# Editing a minibinder against RNA polymerase subunit sigma-24

The target was RNA polymerase subunit sigma-24 from Chloroflexota.

Target sequence: MGEGVERPASDSDLISRAQSGDAEAFGELYLRYVNPIYRYIRMRVGDTQIAEDLTEMVFLRSFKSLPDYRERGHPFSAFLYRVARNMLIDHYRTKTSDVALDEADLEDGESAALEDGLIRQDRDRAILGALSSLPPDYQEVIRLRVAMALPTPIVAEWMGRSEGSVRVLLHRALKALRKKVEEVDQDQG

Starting binder: DKKKKKKLKKILKNFKKEMESVAKTENELEKSSGSSEEEKDEVYKEFMQLFREFRREIRKLNDEFDQ

This is the structural model for those sequences.
């Protein structure tokens, strides 16, 4: 009777159980992915409350879609990412008609400074600022590989690149991010 | 570790009950076909509150056992 204890529940097992109404399985999927999904959304939306709302919407829509969900060799995180991306597209289409630069300016972390109780907001703001200063491809590969933890083959498909190109791009992007963060630390010190 | 799993199961069981209740309300609104945007917005808010409460309960559980 301890045969299942040696193997942690896979996403596939949790998905199947959640599809049959097992709240423990859905809650476990939520626990696995809520923080990565929130980080991905937070990188695209500067306002913390909006990011929390969109994150909750991702899981609500995913819950409603789960009975019809079919695995096709892609990890569950790829499904959640697709829902999150669609949420972001809808969010910006509804809020403004089509200016990405204006979205970045409006979604600056200035409003996040009004949120008491998060001592680590200065570090998050510095990392988000450094990330936003990188070339767009660098930003995207970091979001997909680090925040969403998508496997390299999936990131390659999404970006229209080879897997080798993704690996090189990620290495360069992380190096550039580290350098940018170090420049901020030196200016403060 | 077994105590944390037992409390987690209780939190998850309660979460399931609440999700089923809100889902029943949503299904009733969809069947009526005359439901207003205000009624749909209330169901949406109930789902959002459920997820926030679930996240809060999980955070409390983790703080209790990770410290």

All structures and binding changes were predicted by computation, and none was confirmed by measurement.

## 1. Binder positions 12, 42 and 55

The first candidate had phenylalanine in place of Leu12, alanine in place of Glu42 and lysine in place of Arg55. The starting binder had no reliable placement on the target, so their original contacts were unknown.

The candidate was predicted to be a worse binder. It could not be placed reliably either, leaving the loss unexplained. The start remained the working design.

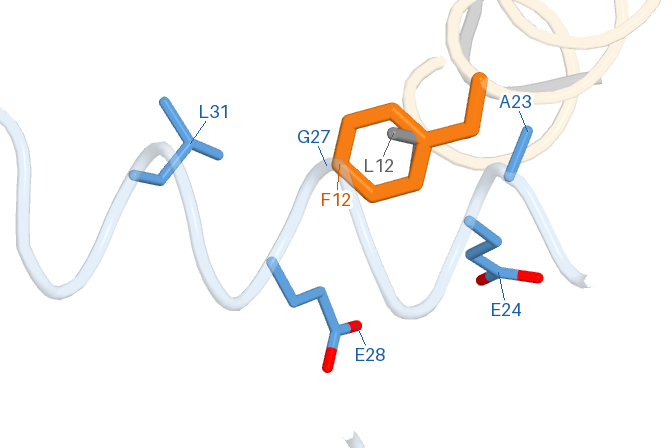
Phenylalanine (orange) in place of Leu12 (gray), with the old binder overlaid on the new pose, near target Glu24, Gly27, Glu28 and Leu31 (blue). These views use one predicted model apiece and draw its polar contacts as dashes; some don't hold up in repeat predictions, and the text doesn't count them.

## 2. Binder positions 1, 5 and 55

Next came serine in place of Asp1, glutamate in place of Lys5 and lysine in place of Arg55, none with known partners.

Modelled binding was weaker than the working design's. No dependable complex emerged to show why, and the edits were dropped.

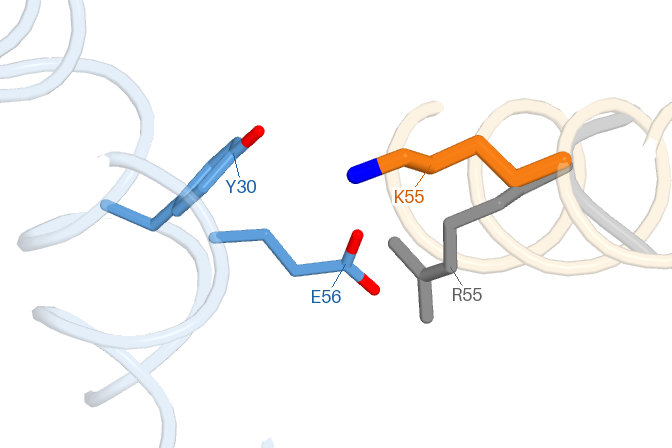
Lysine in place of Arg55 near target Tyr30 and Glu56, with the old binder overlaid on the new pose.

## 3. Binder positions 26, 55 and 58

This candidate carried lysine in place of Glu26, lysine in place of Arg55 and leucine in place of Ile58, all helical positions with undetermined contacts.

The prediction classed it as affinity-reducing. Its placement stayed uncertain, and it was discarded.

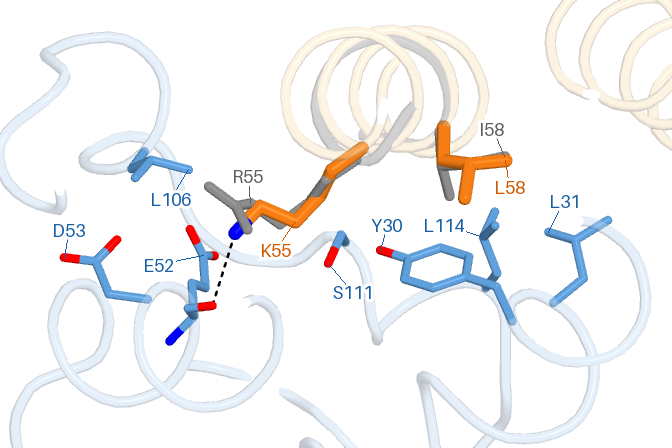
Lysine in place of Arg55 and leucine in place of Ile58 near target Tyr30, Leu31 and Asp53, with the old binder overlaid on the new pose.

## 4. Binder positions 8, 12 and 15

The first helix, its partners unknown, received valine in place of Leu8, histidine in place of Leu12 and tryptophan in place of Phe15.

The computed binding outlook was negative. No trustworthy contacts explained it, and the working design stood.

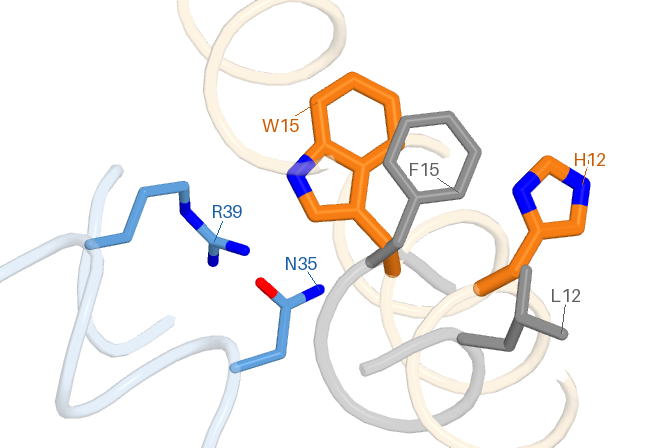
Histidine in place of Leu12 and tryptophan in place of Phe15 near target Asn35 and Arg39, with the old binder overlaid on the new pose.

## 5. Binder positions 8, 12 and 58

The edits were isoleucine in place of Leu8, phenylalanine in place of Leu12 and threonine in place of Ile58, all hydrophobic residues without assigned contacts.

Predicted binding went down. The binding mode remained unresolved, and nothing was kept.

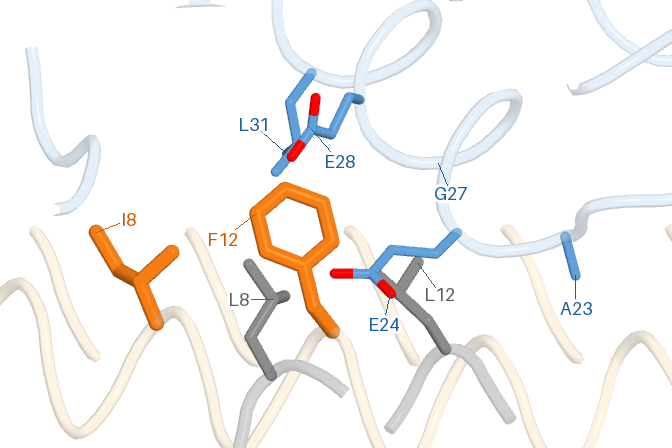
Phenylalanine in place of Leu12 and isoleucine in place of Leu8 near target Glu24, Glu28 and Leu31.

## 6. Binder positions 8, 46 and 52

This candidate had arginine in place of Leu8 on the first helix, with methionine in place of Glu46 and lysine in place of Arg52 on the second. Their earlier contacts were unknown.

The predicted verdict was strongly favorable, and this became the working design. The binder now had a well-defined placement: its Arg8 formed a salt bridge with target Glu28, and its Lys52 with target Asp53. Met46 had no stable partner. A new positive charge facing an acidic patch plausibly helped, although no edit was tested alone.

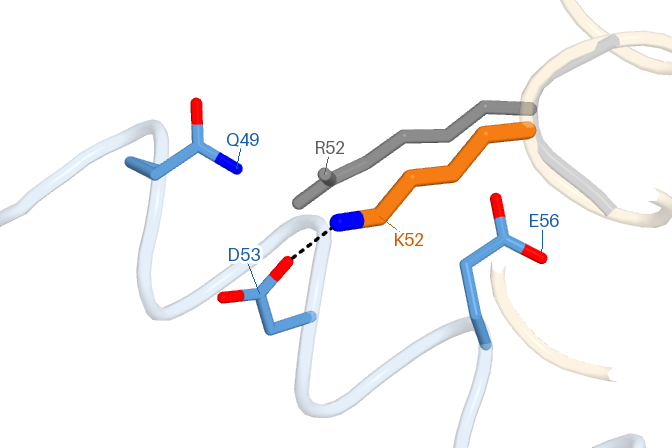
Lysine in place of Arg52 near target Gln49, Asp53 and Glu56.

## 7. Binder positions 5, 12 and 17

Next were glutamate in place of Lys5, phenylalanine in place of Leu12 and arginine in place of Lys17. Lys5 had grazed target Glu6, Leu12 had rested against target Glu24, Gly27, Glu28 and Leu31, and Lys17 had made no lasting contact.

The candidate was modelled as a far worse binder and was dropped. Phe12 kept the same neighbors, while Glu5 and Arg17 held none. Binder Met19 shifted from target Ala23 to Phe26, binder Arg55 gained target Tyr30 and Leu114, and binder Phe47 lost target Phe63 and Lys64. The bulkier ring may have displaced the helices, and Glu5 may have repelled target Glu6.

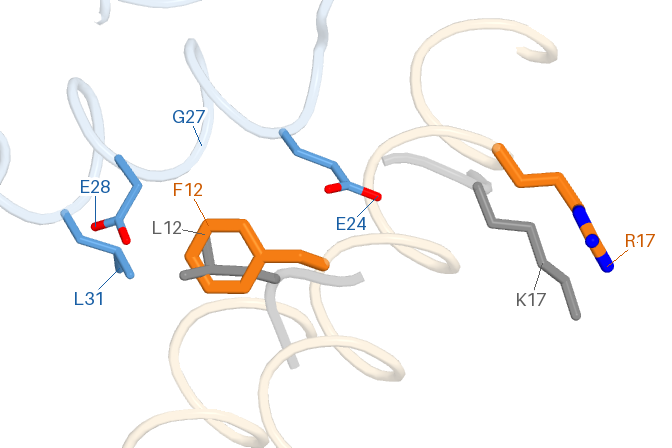
Phenylalanine in place of Leu12 and arginine in place of Lys17, with target Glu24, Gly27, Glu28 and Leu31.

## 8. Binder positions 16, 20 and 54

The binder received arginine in place of Lys16, arginine in place of Glu20 and methionine in place of Phe54. Lys16 had lain against target Ala23 and Glu24, Glu20 had brushed target Gly21, and Phe54 had covered target Gly27, Tyr30 and Leu31.

It was expected to bind far less strongly and was set aside. Its placement became uncertain, so disturbed packing at positions 16 or 54 was only a possible cause.

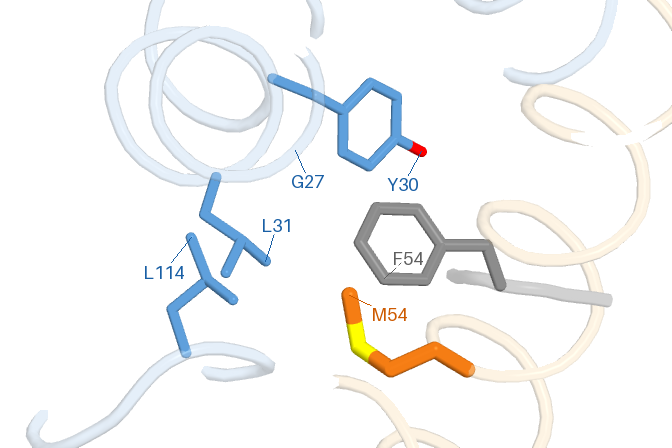
Methionine in place of Phe54 near target Gly27, Tyr30, Leu31 and Leu114.

## 9. Binder positions 20, 44 and 47

This candidate carried isoleucine in place of Glu20, isoleucine in place of Tyr44 and valine in place of Phe47. Glu20 had skimmed target Gly21. Both aromatic residues had touched target Leu60, with Phe47 also reaching target Phe63 and Lys64.

It was predicted to be sharply affinity-reducing and was rejected. No reliable complex remained. Valine may have been too short to fill the space left by Phe47.

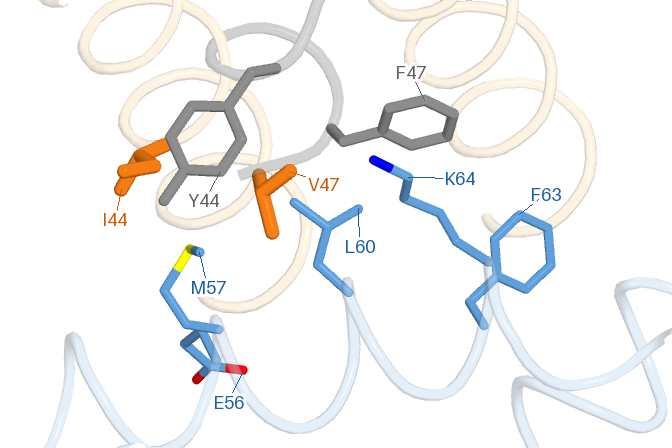
Valine in place of Phe47 and isoleucine in place of Tyr44 near target Leu60, Phe63 and Lys64.

## 10. Binder positions 20, 26 and 51

The edits were alanine in place of Glu20, aspartate in place of Glu26 and methionine in place of Phe51. Glu20 had bordered target Gly21, Glu26 had formed a salt bridge with target Lys64, and Phe51 had nestled among target Phe26, Tyr30, Glu56, Phe59 and Leu60.

The modelled outlook was strongly negative, so the working design stayed. The binder lost its defined position, perhaps because methionine filled the aromatic pocket poorly or the shorter aspartate weakened the bridge.

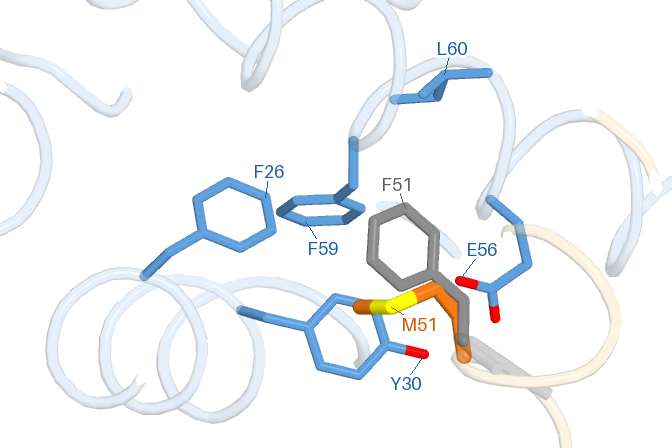
Methionine in place of Phe51 near target Phe26, Tyr30, Phe59 and Leu60.

## 11. Binder positions 8, 13 and 47

Next came tyrosine in place of Arg8, arginine in place of Lys13 and histidine in place of Phe47. Arg8 had paired with target Glu28, Lys13 had grazed target Glu24, and Phe47 had contacted target Leu60, Phe63 and Lys64.

Computed binding fell steeply, and the edits were dropped. The candidate could not be placed with confidence. Losing the charge at position 8 and putting a polar ring on a hydrophobic patch could both have contributed.

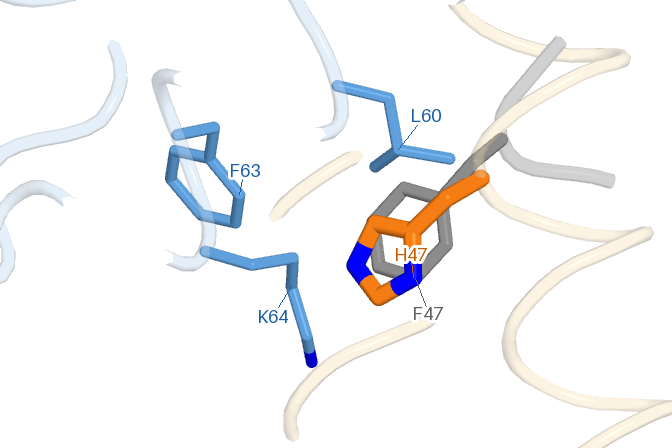
Histidine in place of Phe47 near target Leu60, Phe63 and Lys64.

## 12. Binder positions 15, 20 and 44

This candidate had histidine in place of Phe15, arginine in place of Glu20 and leucine in place of Tyr44. Phe15 had leaned on target Phe26 and Gly27, Glu20 lightly on target Gly21, and Tyr44 on target Leu60.

The predicted verdict was strongly unfavorable, and nothing was kept. The binding mode was unresolved, possibly because histidine suited the nonpolar contact less well.

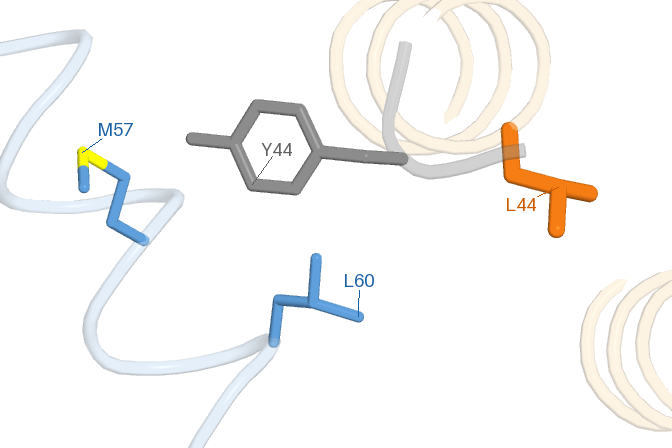
Leucine in place of Tyr44 near target Met57 and Leu60, with the candidate overlaid on the working design's pose.

## 13. Binder positions 26, 51 and 62

The binder received glycine in place of Glu26, threonine in place of Phe51 and glutamine in place of Asn62. Glu26 had paired with target Lys64, Phe51 had occupied the aromatic pocket, and Asn62 had lacked a partner.

It was predicted to be a far worse binder and was discarded. As with candidate 10, its placement became unreliable, suggesting that the ring, the salt bridge or both mattered.

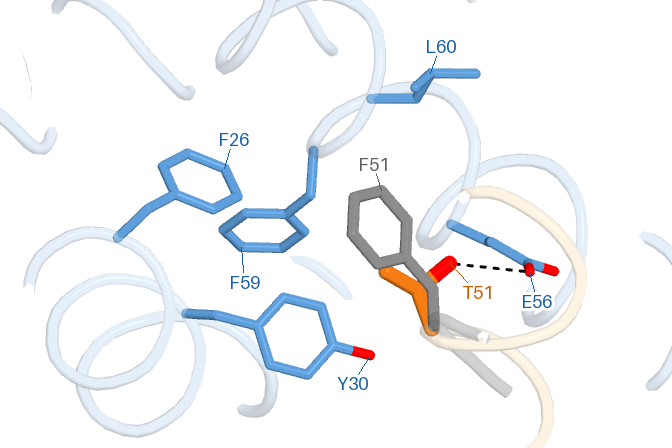
Threonine in place of Phe51 near target Phe26, Tyr30, Phe59 and Leu60.

## 14. Binder positions 5, 13 and 52

The edits were histidine in place of Lys5, phenylalanine in place of Lys13 and asparagine in place of Lys52. The first two lysines had brushed target Glu6 and Glu24, respectively, and Lys52 had bridged to target Asp53.

Modelled binding was far weaker, and the working design stood. No dependable complex formed. Removing positive charges probably reduced attraction to this acidic face.

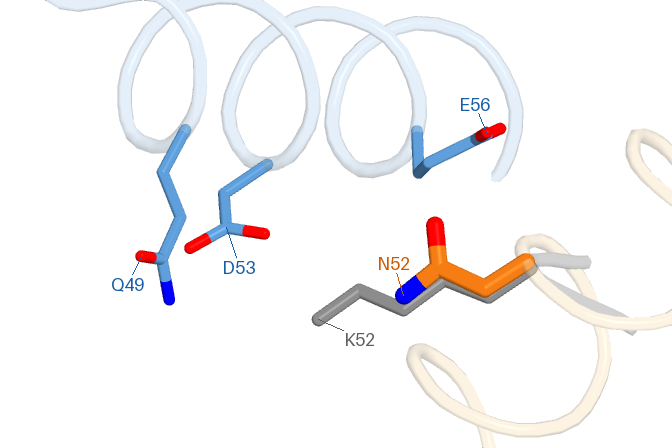
Asparagine in place of Lys52 near target Gln49, Asp53 and Glu56.

## 15. Binder positions 36, 42 and 49

This candidate carried threonine in place of Ser36 in the loop, with alanine in place of Glu42 and serine in place of Gln49 on the second helix. None had touched the target consistently.

The prediction classed it as affinity-enhancing, and it became the working design. The new residues also lacked stable partners, so contacts did not explain the gain.

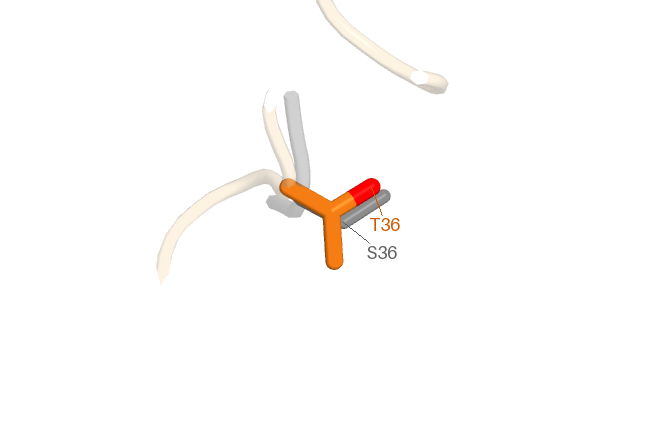
Threonine in place of Ser36, with no target residue close enough to draw.

## 16. Binder positions 17, 44 and 54

Next were arginine in place of Lys17, aspartate in place of Tyr44 and leucine in place of Phe54. Lys17 had lacked a partner, Tyr44 had touched target Leu60, and Phe54 had covered target Gly27, Tyr30 and Leu31.

The computed outlook was positive, and all three edits were kept. Asp44 retained target Leu60 and added a salt bridge with target Lys64, Leu54 kept the ring's neighbors, and Arg17 stayed free. The bridge, which isoleucine or leucine at position 44 could not offer, may have helped, though it was not isolated.

Elsewhere, binder Lys16 gained a salt bridge with target Asp22, and binder Phe51 a backbone hydrogen bond to target Tyr30. Binder Phe15 lost target Phe26, while target Glu56 lost its packing with binder Phe51 and its bridge to binder Arg55.

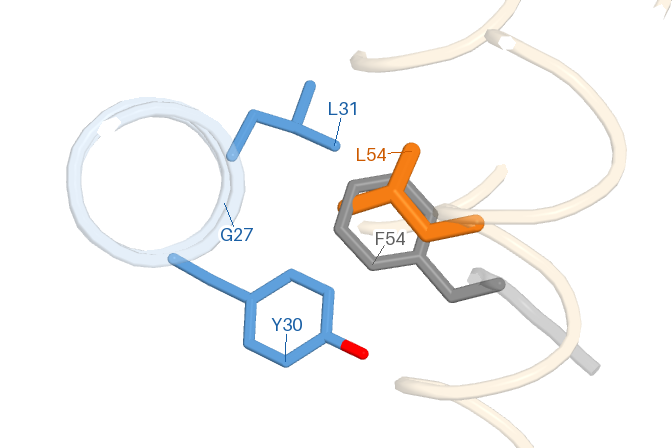
Leucine in place of Phe54 near target Gly27, Tyr30 and Leu31.

## What the target wanted

Candidate 16 was the best overall. It included the edits of candidates 6 and 15 and was predicted to bind far better than the start.

Final binder: DKKKKKKRKKILKNFKREMESVAKTENELEKSSGSTEEEKDAVDKMFMSLFKELRREIRKLNDEFDQ

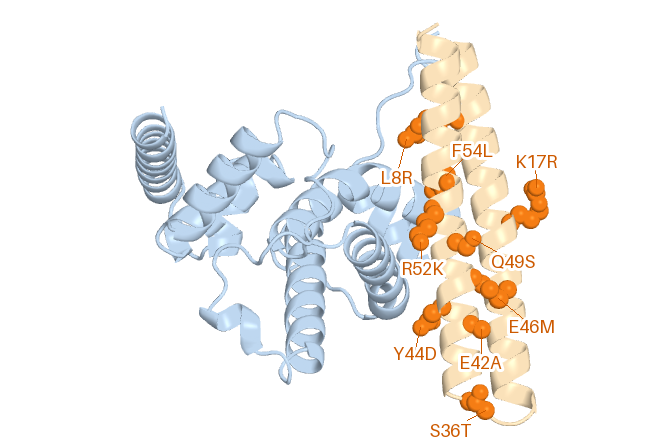
The final complex, with the target pale blue, the binder pale orange and side chains differing from the start as orange spheres.

The predictions favored a hydrophobic center, with binder Phe51 among target Phe26, Tyr30, Phe59 and Leu60, and binder Phe47 and Met48 against target Leu60. Binder Leu12, Phe15, Met19, Leu54 and Ile58 covered the target helix from Ala23 to Leu31. Position 54 did not need a ring.

Around that center, they favored complementary charges. Binder Lys5, Arg8, Lys16 and Lys52 paired with target Glu6, Glu28, Asp22 and Asp53, respectively, while binder Glu26 and Asp44 paired with target Lys64.

They disfavored candidates that removed these charges, enlarged Leu12, or put smaller or more polar side chains at binder positions 15, 47 or 51. Because edits always came in groups, each preference remained an inference.